The site on this target, a DUF1937 family protein from Paracoccaceae, posed two chemical tasks: pairing with the backbone of an exposed strand, and covering a neighbouring patch of leucine and tryptophan side chains bordered by charges.

Target sequence: PERVAKHAAGLVYVSAPYLEKVQIRGAWRFERSVGCSTEASRERLRLAACGVTTVCPAVDMAEMAHARAALHREDEAPDPLDAAYWRAWSNPLLSAARLIAVPAIPGWDSCALVWRDLRFALTYNLPVHVYGGLE

Starting minibinder, 86 residues: MAYTRERAESYLRLLRLGPRRGEIVTEVDLEKDTVYVYLIDENRAVAVRFSDVEGLPPDAELPIDEDAEDEAKRAFRESGRIEFPD

All structures and binding effects here were calculated and would need testing in the laboratory. Initially, the binder's first strand paired with target Val128 and Val130, while its first helix lay across target Trp108, Trp115, Leu118 and Leu122. Each round changed binder residues in the baseline, the best design so far.

Round 1 combined Tyr11 to Val, Leu15 to Val, Pro19 to Ile and Leu30 to Phe, and was predicted to be damaging. Tyr11 had rested on target Leu122, Leu15 on target Leu118, Val128 and Val130, and Pro19 on target Trp108; Leu30 was peripheral. The variant could not be placed reliably. The shorter valines may have left hydrophobic surface uncovered, though no change was tested alone.

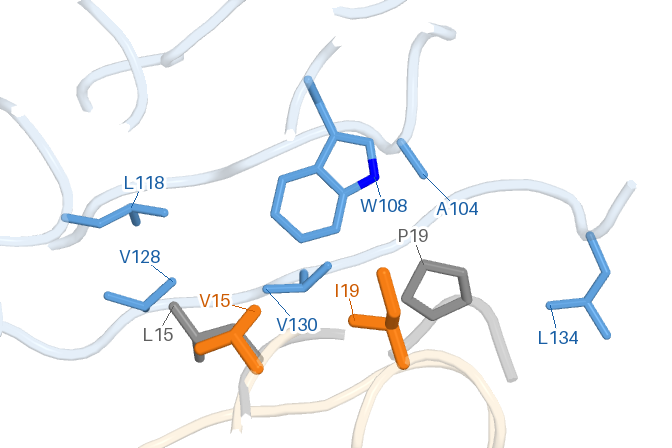
Pro19 to Ile and Leu15 to Val, overlaid on the earlier pose near target Trp108, Leu118 and Val130, with old side chains gray, new ones orange and target residues blue. These views use one predicted model apiece and draw its polar contacts as dashes; the discussion ignores those that don't recur across predictions.

With Arg20 to Phe in round 2, the modelled interface deteriorated sharply. This helix arginine had no lasting contact with the target, and the variant had no dependable pose, so the contacts did not explain the loss.

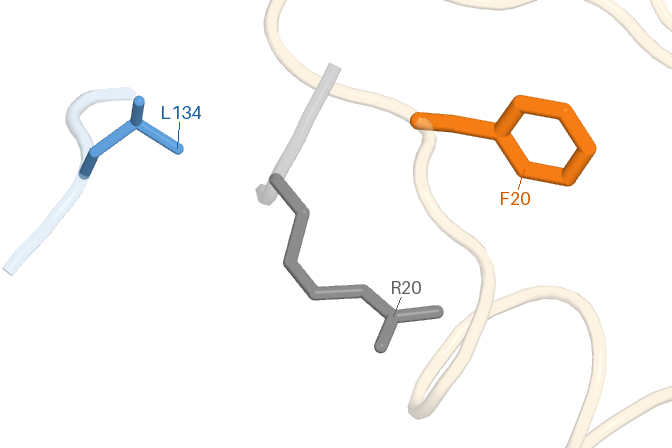
Arg20 to Phe, overlaid on the earlier pose near target Leu134.

Round 3, Leu15 to Met with Ile82 to Lys, gave a poorer predicted binder. Its placement was uncertain. Flexible methionine may have filled the hydrophobic patch less snugly, or lysine may have been a poor substitute for the loop isoleucine against target His7.

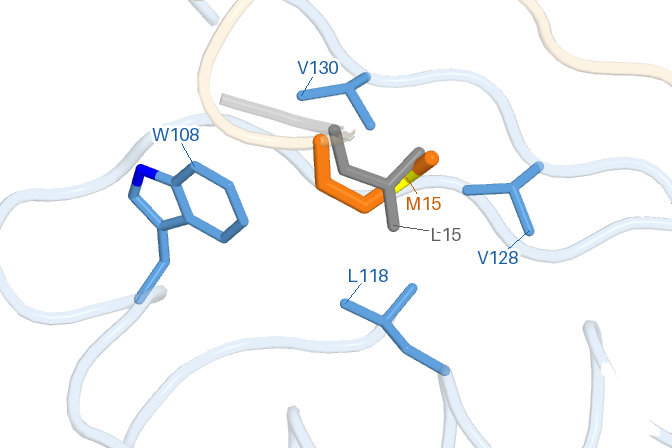
Leu15 to Met among target Trp108, Leu118, Val128 and Val130.

Glu9 to Arg and Thr26 to Ser, in round 4, were together predicted to be damaging. Glu9 had only grazed target Trp115, whereas Thr26 made hydrogen bonds to the backbone of target Val128. No clear binding mode emerged. Serine keeps the hydroxyl but lacks the branching that favors a strand, which may have loosened the pairing.

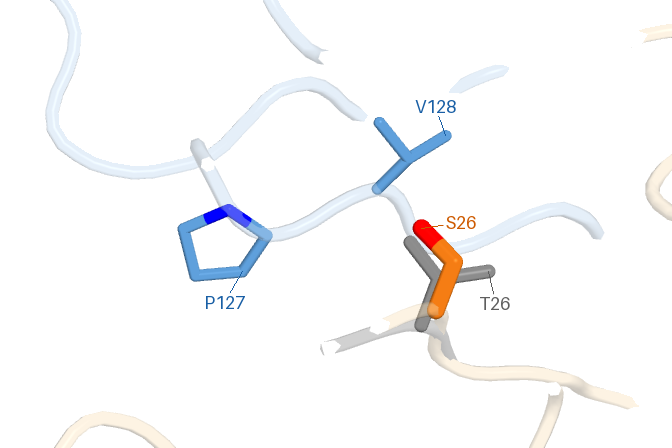
Thr26 to Ser beside target Pro127 and Val128.

Round 5 paired Tyr11 to Ser with Arg81 to Gln and produced a much poorer predicted binder. Arg81, in a loop, had lain on target Pro127 and hydrogen-bonded to target His7 and Asn125. The new pose was unreliable, but serine, like valine earlier, plausibly offered too little to cover target Leu122.

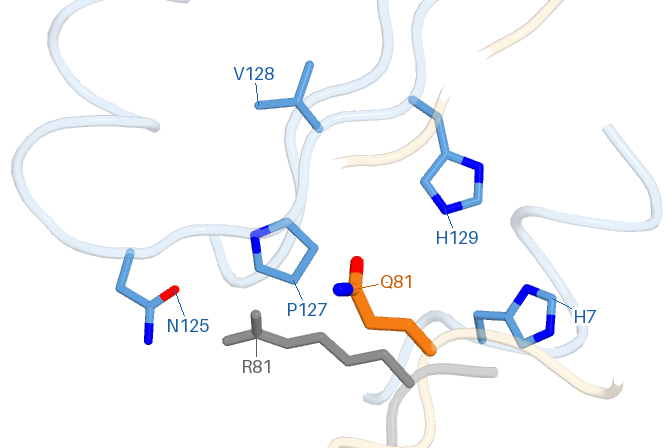
Arg81 to Gln near target His7, Asn125 and Pro127.

In round 6, Glu23 to Tyr and Thr26 to Leu were predicted to be severely damaging. Glu23, just before the strand, had leaned on target Tyr131. Leucine removed both the branching near the backbone and the hydroxyl of Thr26, but without a trustworthy pose the cause stayed open.

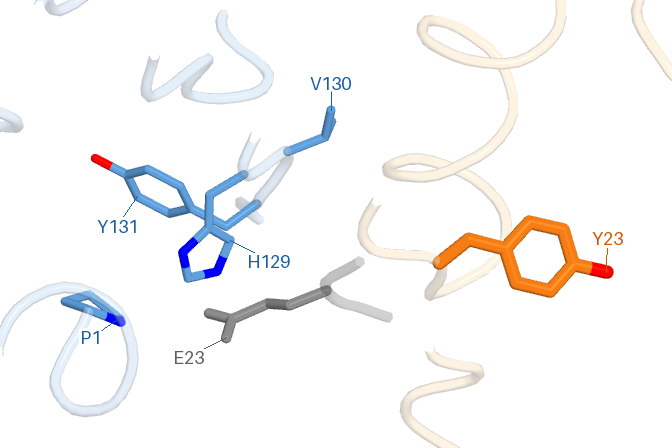
Glu23 to Tyr, overlaid on the earlier pose near target His129 and Tyr131.

Round 7 introduced Arg16 to Pro, Glu23 to Lys, Glu27 to Asp and Leu30 to His, and the modelled interface deteriorated greatly. Arg16 had formed a salt bridge with target Asp109, and Glu27 a hydrogen bond with target Asn125. The complex was poorly defined. Proline cannot make that bridge and tends to break helices, making it one likely contributor.

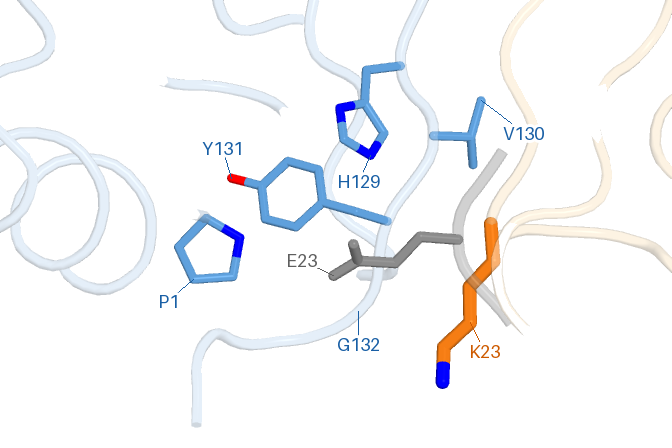
Glu23 to Lys near target Pro1, His129 and Tyr131.

Ile24 to Glu with Thr26 to Ser made round 8 a far poorer predicted binder. Ile24 had met target Val130 through both backbone pairing and side-chain packing. No convincing pose was found. The loss exceeded that of round 4, which shared the serine, suggesting that a carboxylate suited this nonpolar spot badly.

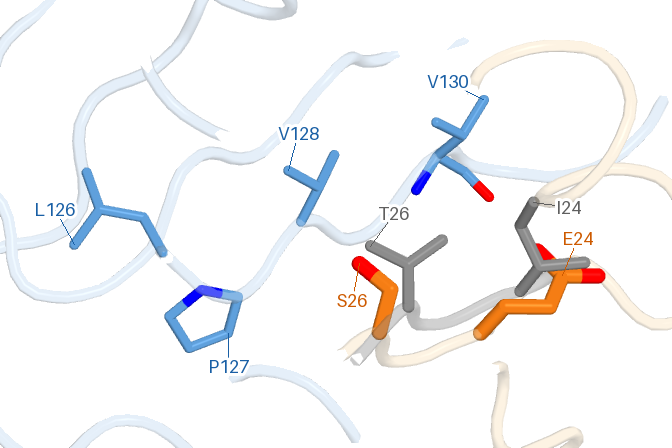
Ile24 to Glu and Thr26 to Ser along target Val128 and Val130.

Round 9 tested Val28 to Arg alone, which was predicted to be highly damaging. This strand valine had nestled against target Leu122 and Asn125, with a backbone hydrogen bond to the latter. The variant's position was unresolved; a long, charged side chain probably could not occupy that compact space.

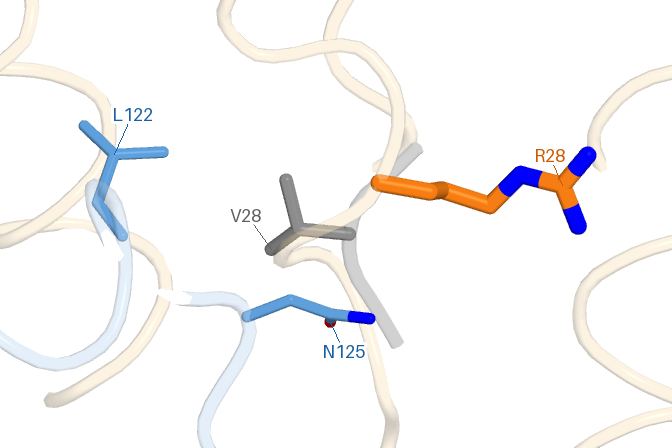
Val28 to Arg, overlaid on the earlier pose beside target Leu122 and Asn125.

Round 10 brought together Ala8 to Asp, Tyr11 to Leu, Glu23 to Tyr and Thr26 to Leu, and the modelled interface deteriorated severely. No reliable arrangement appeared. Aspartate put a charge where Ala8 had touched target Trp115, but the last two changes had already fared as badly in round 6, so little could be learned about the first two.

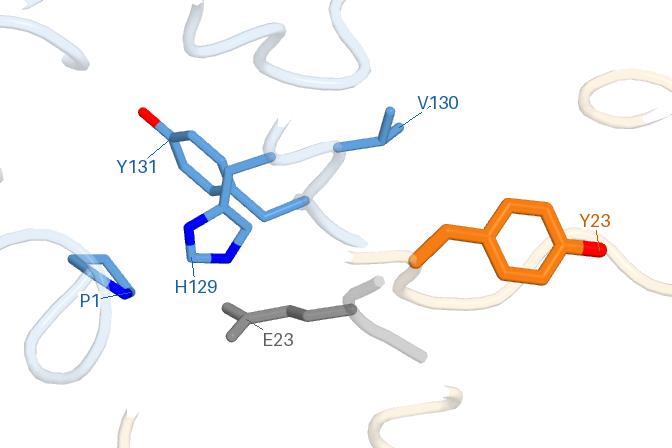
Glu23 to Tyr, superimposed on the earlier pose by target His129 and Tyr131.

In round 11, Glu23 to Arg, Glu27 to Asp, Ile82 to Met and Glu83 to Ala yielded a poorer predicted binder. Ile82 had rested on target His7, which Glu83 only brushed. The docking was uncertain. Reversing the charge beside target Tyr131 or shortening the reach toward target Asn125 could have contributed.

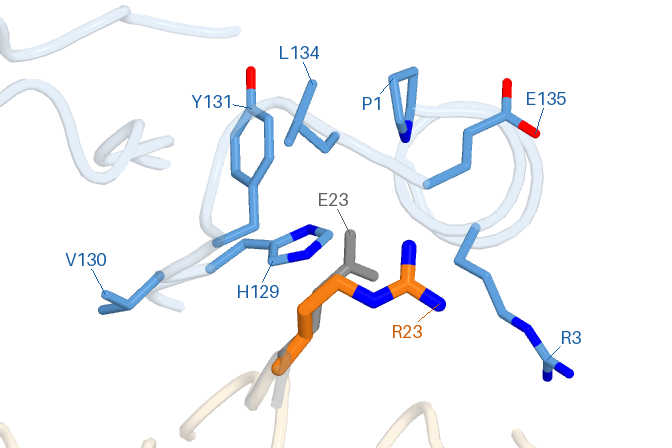
Glu23 to Arg near target Arg3, His129 and Tyr131.

Round 12, Glu23 to Leu with Ile24 to Val, was predicted to be strongly damaging. The variant found no settled position. Valine offered less surface for target Val130, and leucine removed the charge next to target Tyr131. Every replacement of Glu23 had accompanied a loss, although always with other changes.

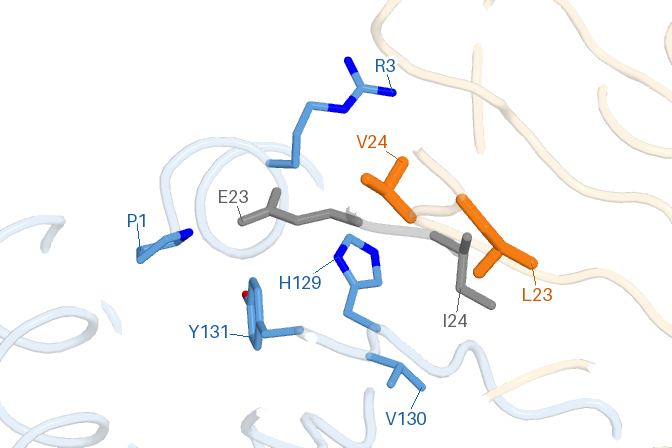
Ile24 to Val and Glu23 to Leu near target His129, Val130 and Tyr131.

Gly18 to Ala, in round 13, was predicted to be advantageous. Glycine had skimmed target Val130, and alanine made no persistent contact, so the benefit may have come from a steadier first helix. Nearby, Pro19 moved from target Trp108 to Val130, Leu15 left target Val128 and Val130, and Tyr3 gained packing on target Arg119. This became the baseline.

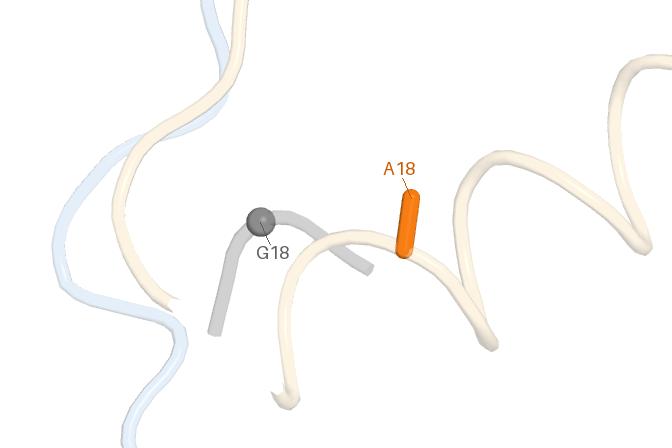
Gly18 to Ala, with the old binder overlaid on the new pose and no target residue close enough to draw.

Round 14 tried Arg81 to Met, which was predicted to be tolerated, with essentially no net effect. In this baseline, Arg81 lay on target Pro127 close to the like charge of target Arg98. Methionine removed that pairing of charges, kept Pro127 and added target Leu99. Leu15 reached target Trp115, but Tyr3, Ile40 and Ile82 lost packing, perhaps cancelling the gains. The baseline kept arginine.

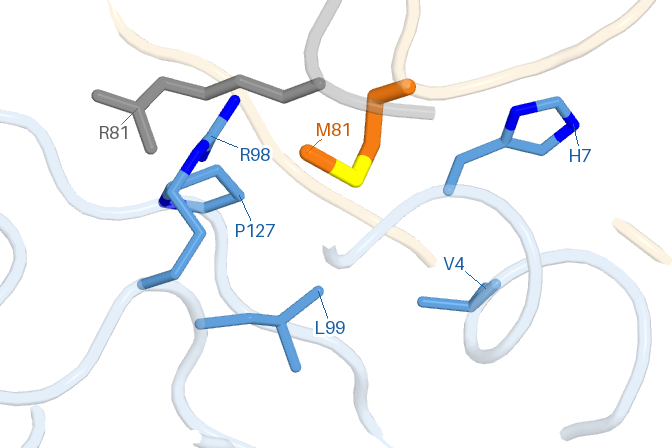
Arg81 to Met near target Arg98, Leu99 and Pro127, with the old binder overlaid on the new pose.

With Pro19 to Ala and Glu69 to Tyr in round 15, the modelled interface improved. Alanine retained only a trace of proline's contact with target Val130, and position 69, in the second helix, stayed off the interface. Val25 and Ile82 gained packing on target Val4, while Ile40 left target His129 and contacts with target His7 rearranged. Alanine may have regularized the first helix, though the two effects were not separated. Both changes were carried forward.

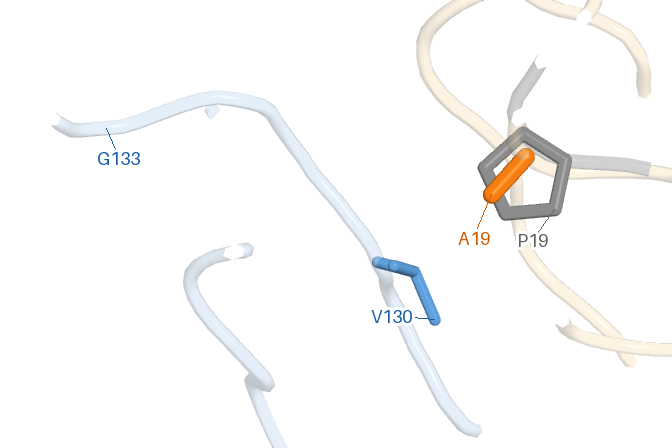
Pro19 to Ala near target Val130 and Gly133.

Round 16 combined Arg7 to Pro with Phe50 to Ser, giving a much poorer predicted binder. Phe50, in a loop, had covered target Leu122, and serine lost that contact. Proline, like Arg7 before it, sat only at the fringe of the target, but may have distorted the first helix; neighbouring Ala8 lost contact with target Arg119.

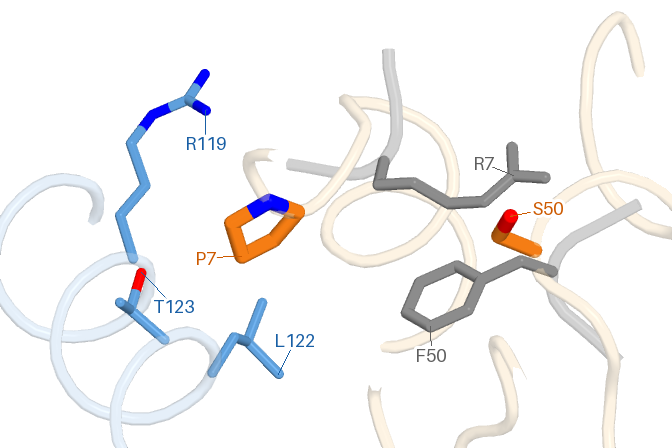
Arg7 to Pro and Phe50 to Ser near target Arg119, Leu122 and Thr123.

Ile40 to Ala, alone in round 17, was predicted to be damaging. The loop isoleucine had rested on target Val4, whereas alanine met target Arg3 instead. Val25 also lost target Val4, Ala8 lost target Trp115, and Arg81 lost its hydrogen bond to the backbone of target Asn125. The larger side chain apparently helped seat the whole binder.

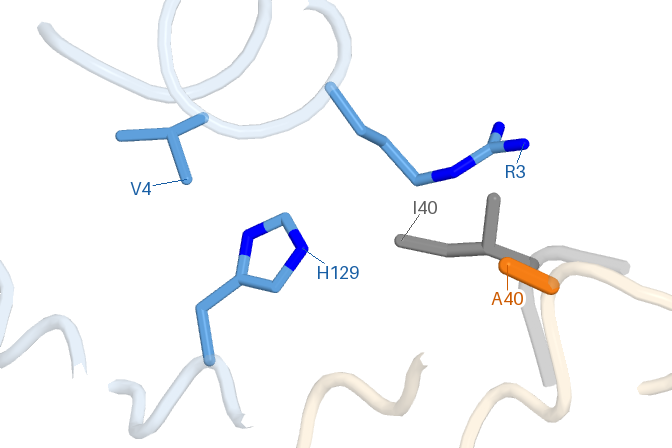
Ile40 to Ala near target Arg3, Val4 and His129.

Round 18 made Arg7 to Gln, Glu27 to Leu, Ala45 to Val and Lys73 to Val, and gave a better predicted binder. Only Leu27 was in steady contact with the target, lying on target Pro127 as glutamate had, and plausibly matching that nonpolar ring better. Met1 gained a backbone hydrogen bond with target Thr123 and Leu15 reached target Trp108, while Ala8 left target Arg119. No single change could be credited, and all four were kept.

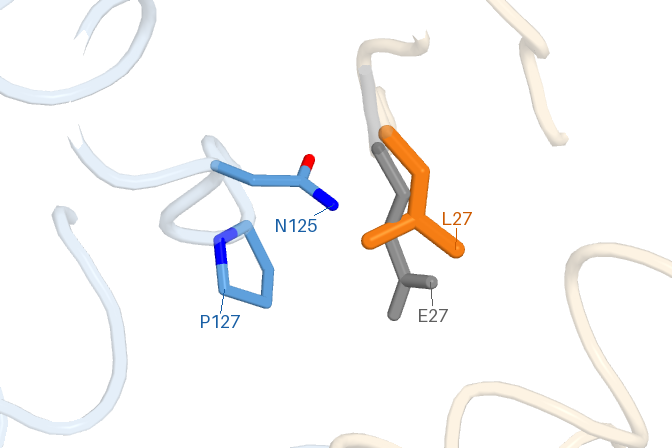
Glu27 to Leu beside target Asn125 and Pro127.

That design was the best overall, a far better predicted binder than the start, with a confidently modelled interface. It carried Arg7 to Gln, Gly18 to Ala, Pro19 to Ala, Glu27 to Leu, Ala45 to Val, Glu69 to Tyr and Lys73 to Val.

Final sequence: MAYTREQAESYLRLLRLAARRGEIVTLVDLEKDTVYVYLIDENRVVAVRFSDVEGLPPDAELPIDEDAYDEAVRAFRESGRIEFPD

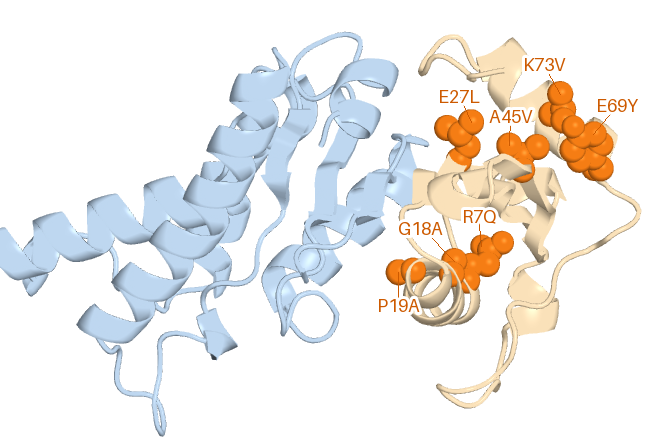
The final complex, with the target pale blue, the binder pale orange and side chains that differ from the start as orange spheres.

For this target, the predictions favored a binder strand with branched Ile24 and Thr26 pairing with target Val130 and Val128, and compact Val28 against target Leu122. Leucine at 27 was compatible with target Pro127, and Glu23 ended up hydrogen-bonded to target His129. On the binder's helix, they favored small Ala8 and hydrophobic Leu12 on target Trp115, aromatic Tyr11 on target Leu122, Leu15 on target Trp108 and Leu118, and positive Arg16 opposite target Asp109. Alanines at 18 and 19 seemed to help through helix shape rather than contact. In the loops, position 40 preferred isoleucine's bulk, while 81 accepted arginine or methionine.

The clearest predicted liabilities, each tested alone, were arginine at 28, phenylalanine at 20 and alanine at 40. Combined changes also argued, less firmly, against new prolines in the first helix, charge at 24, replacing Glu23 or Thr26, and shrinking the side chains that cover target Leu118 and Leu122.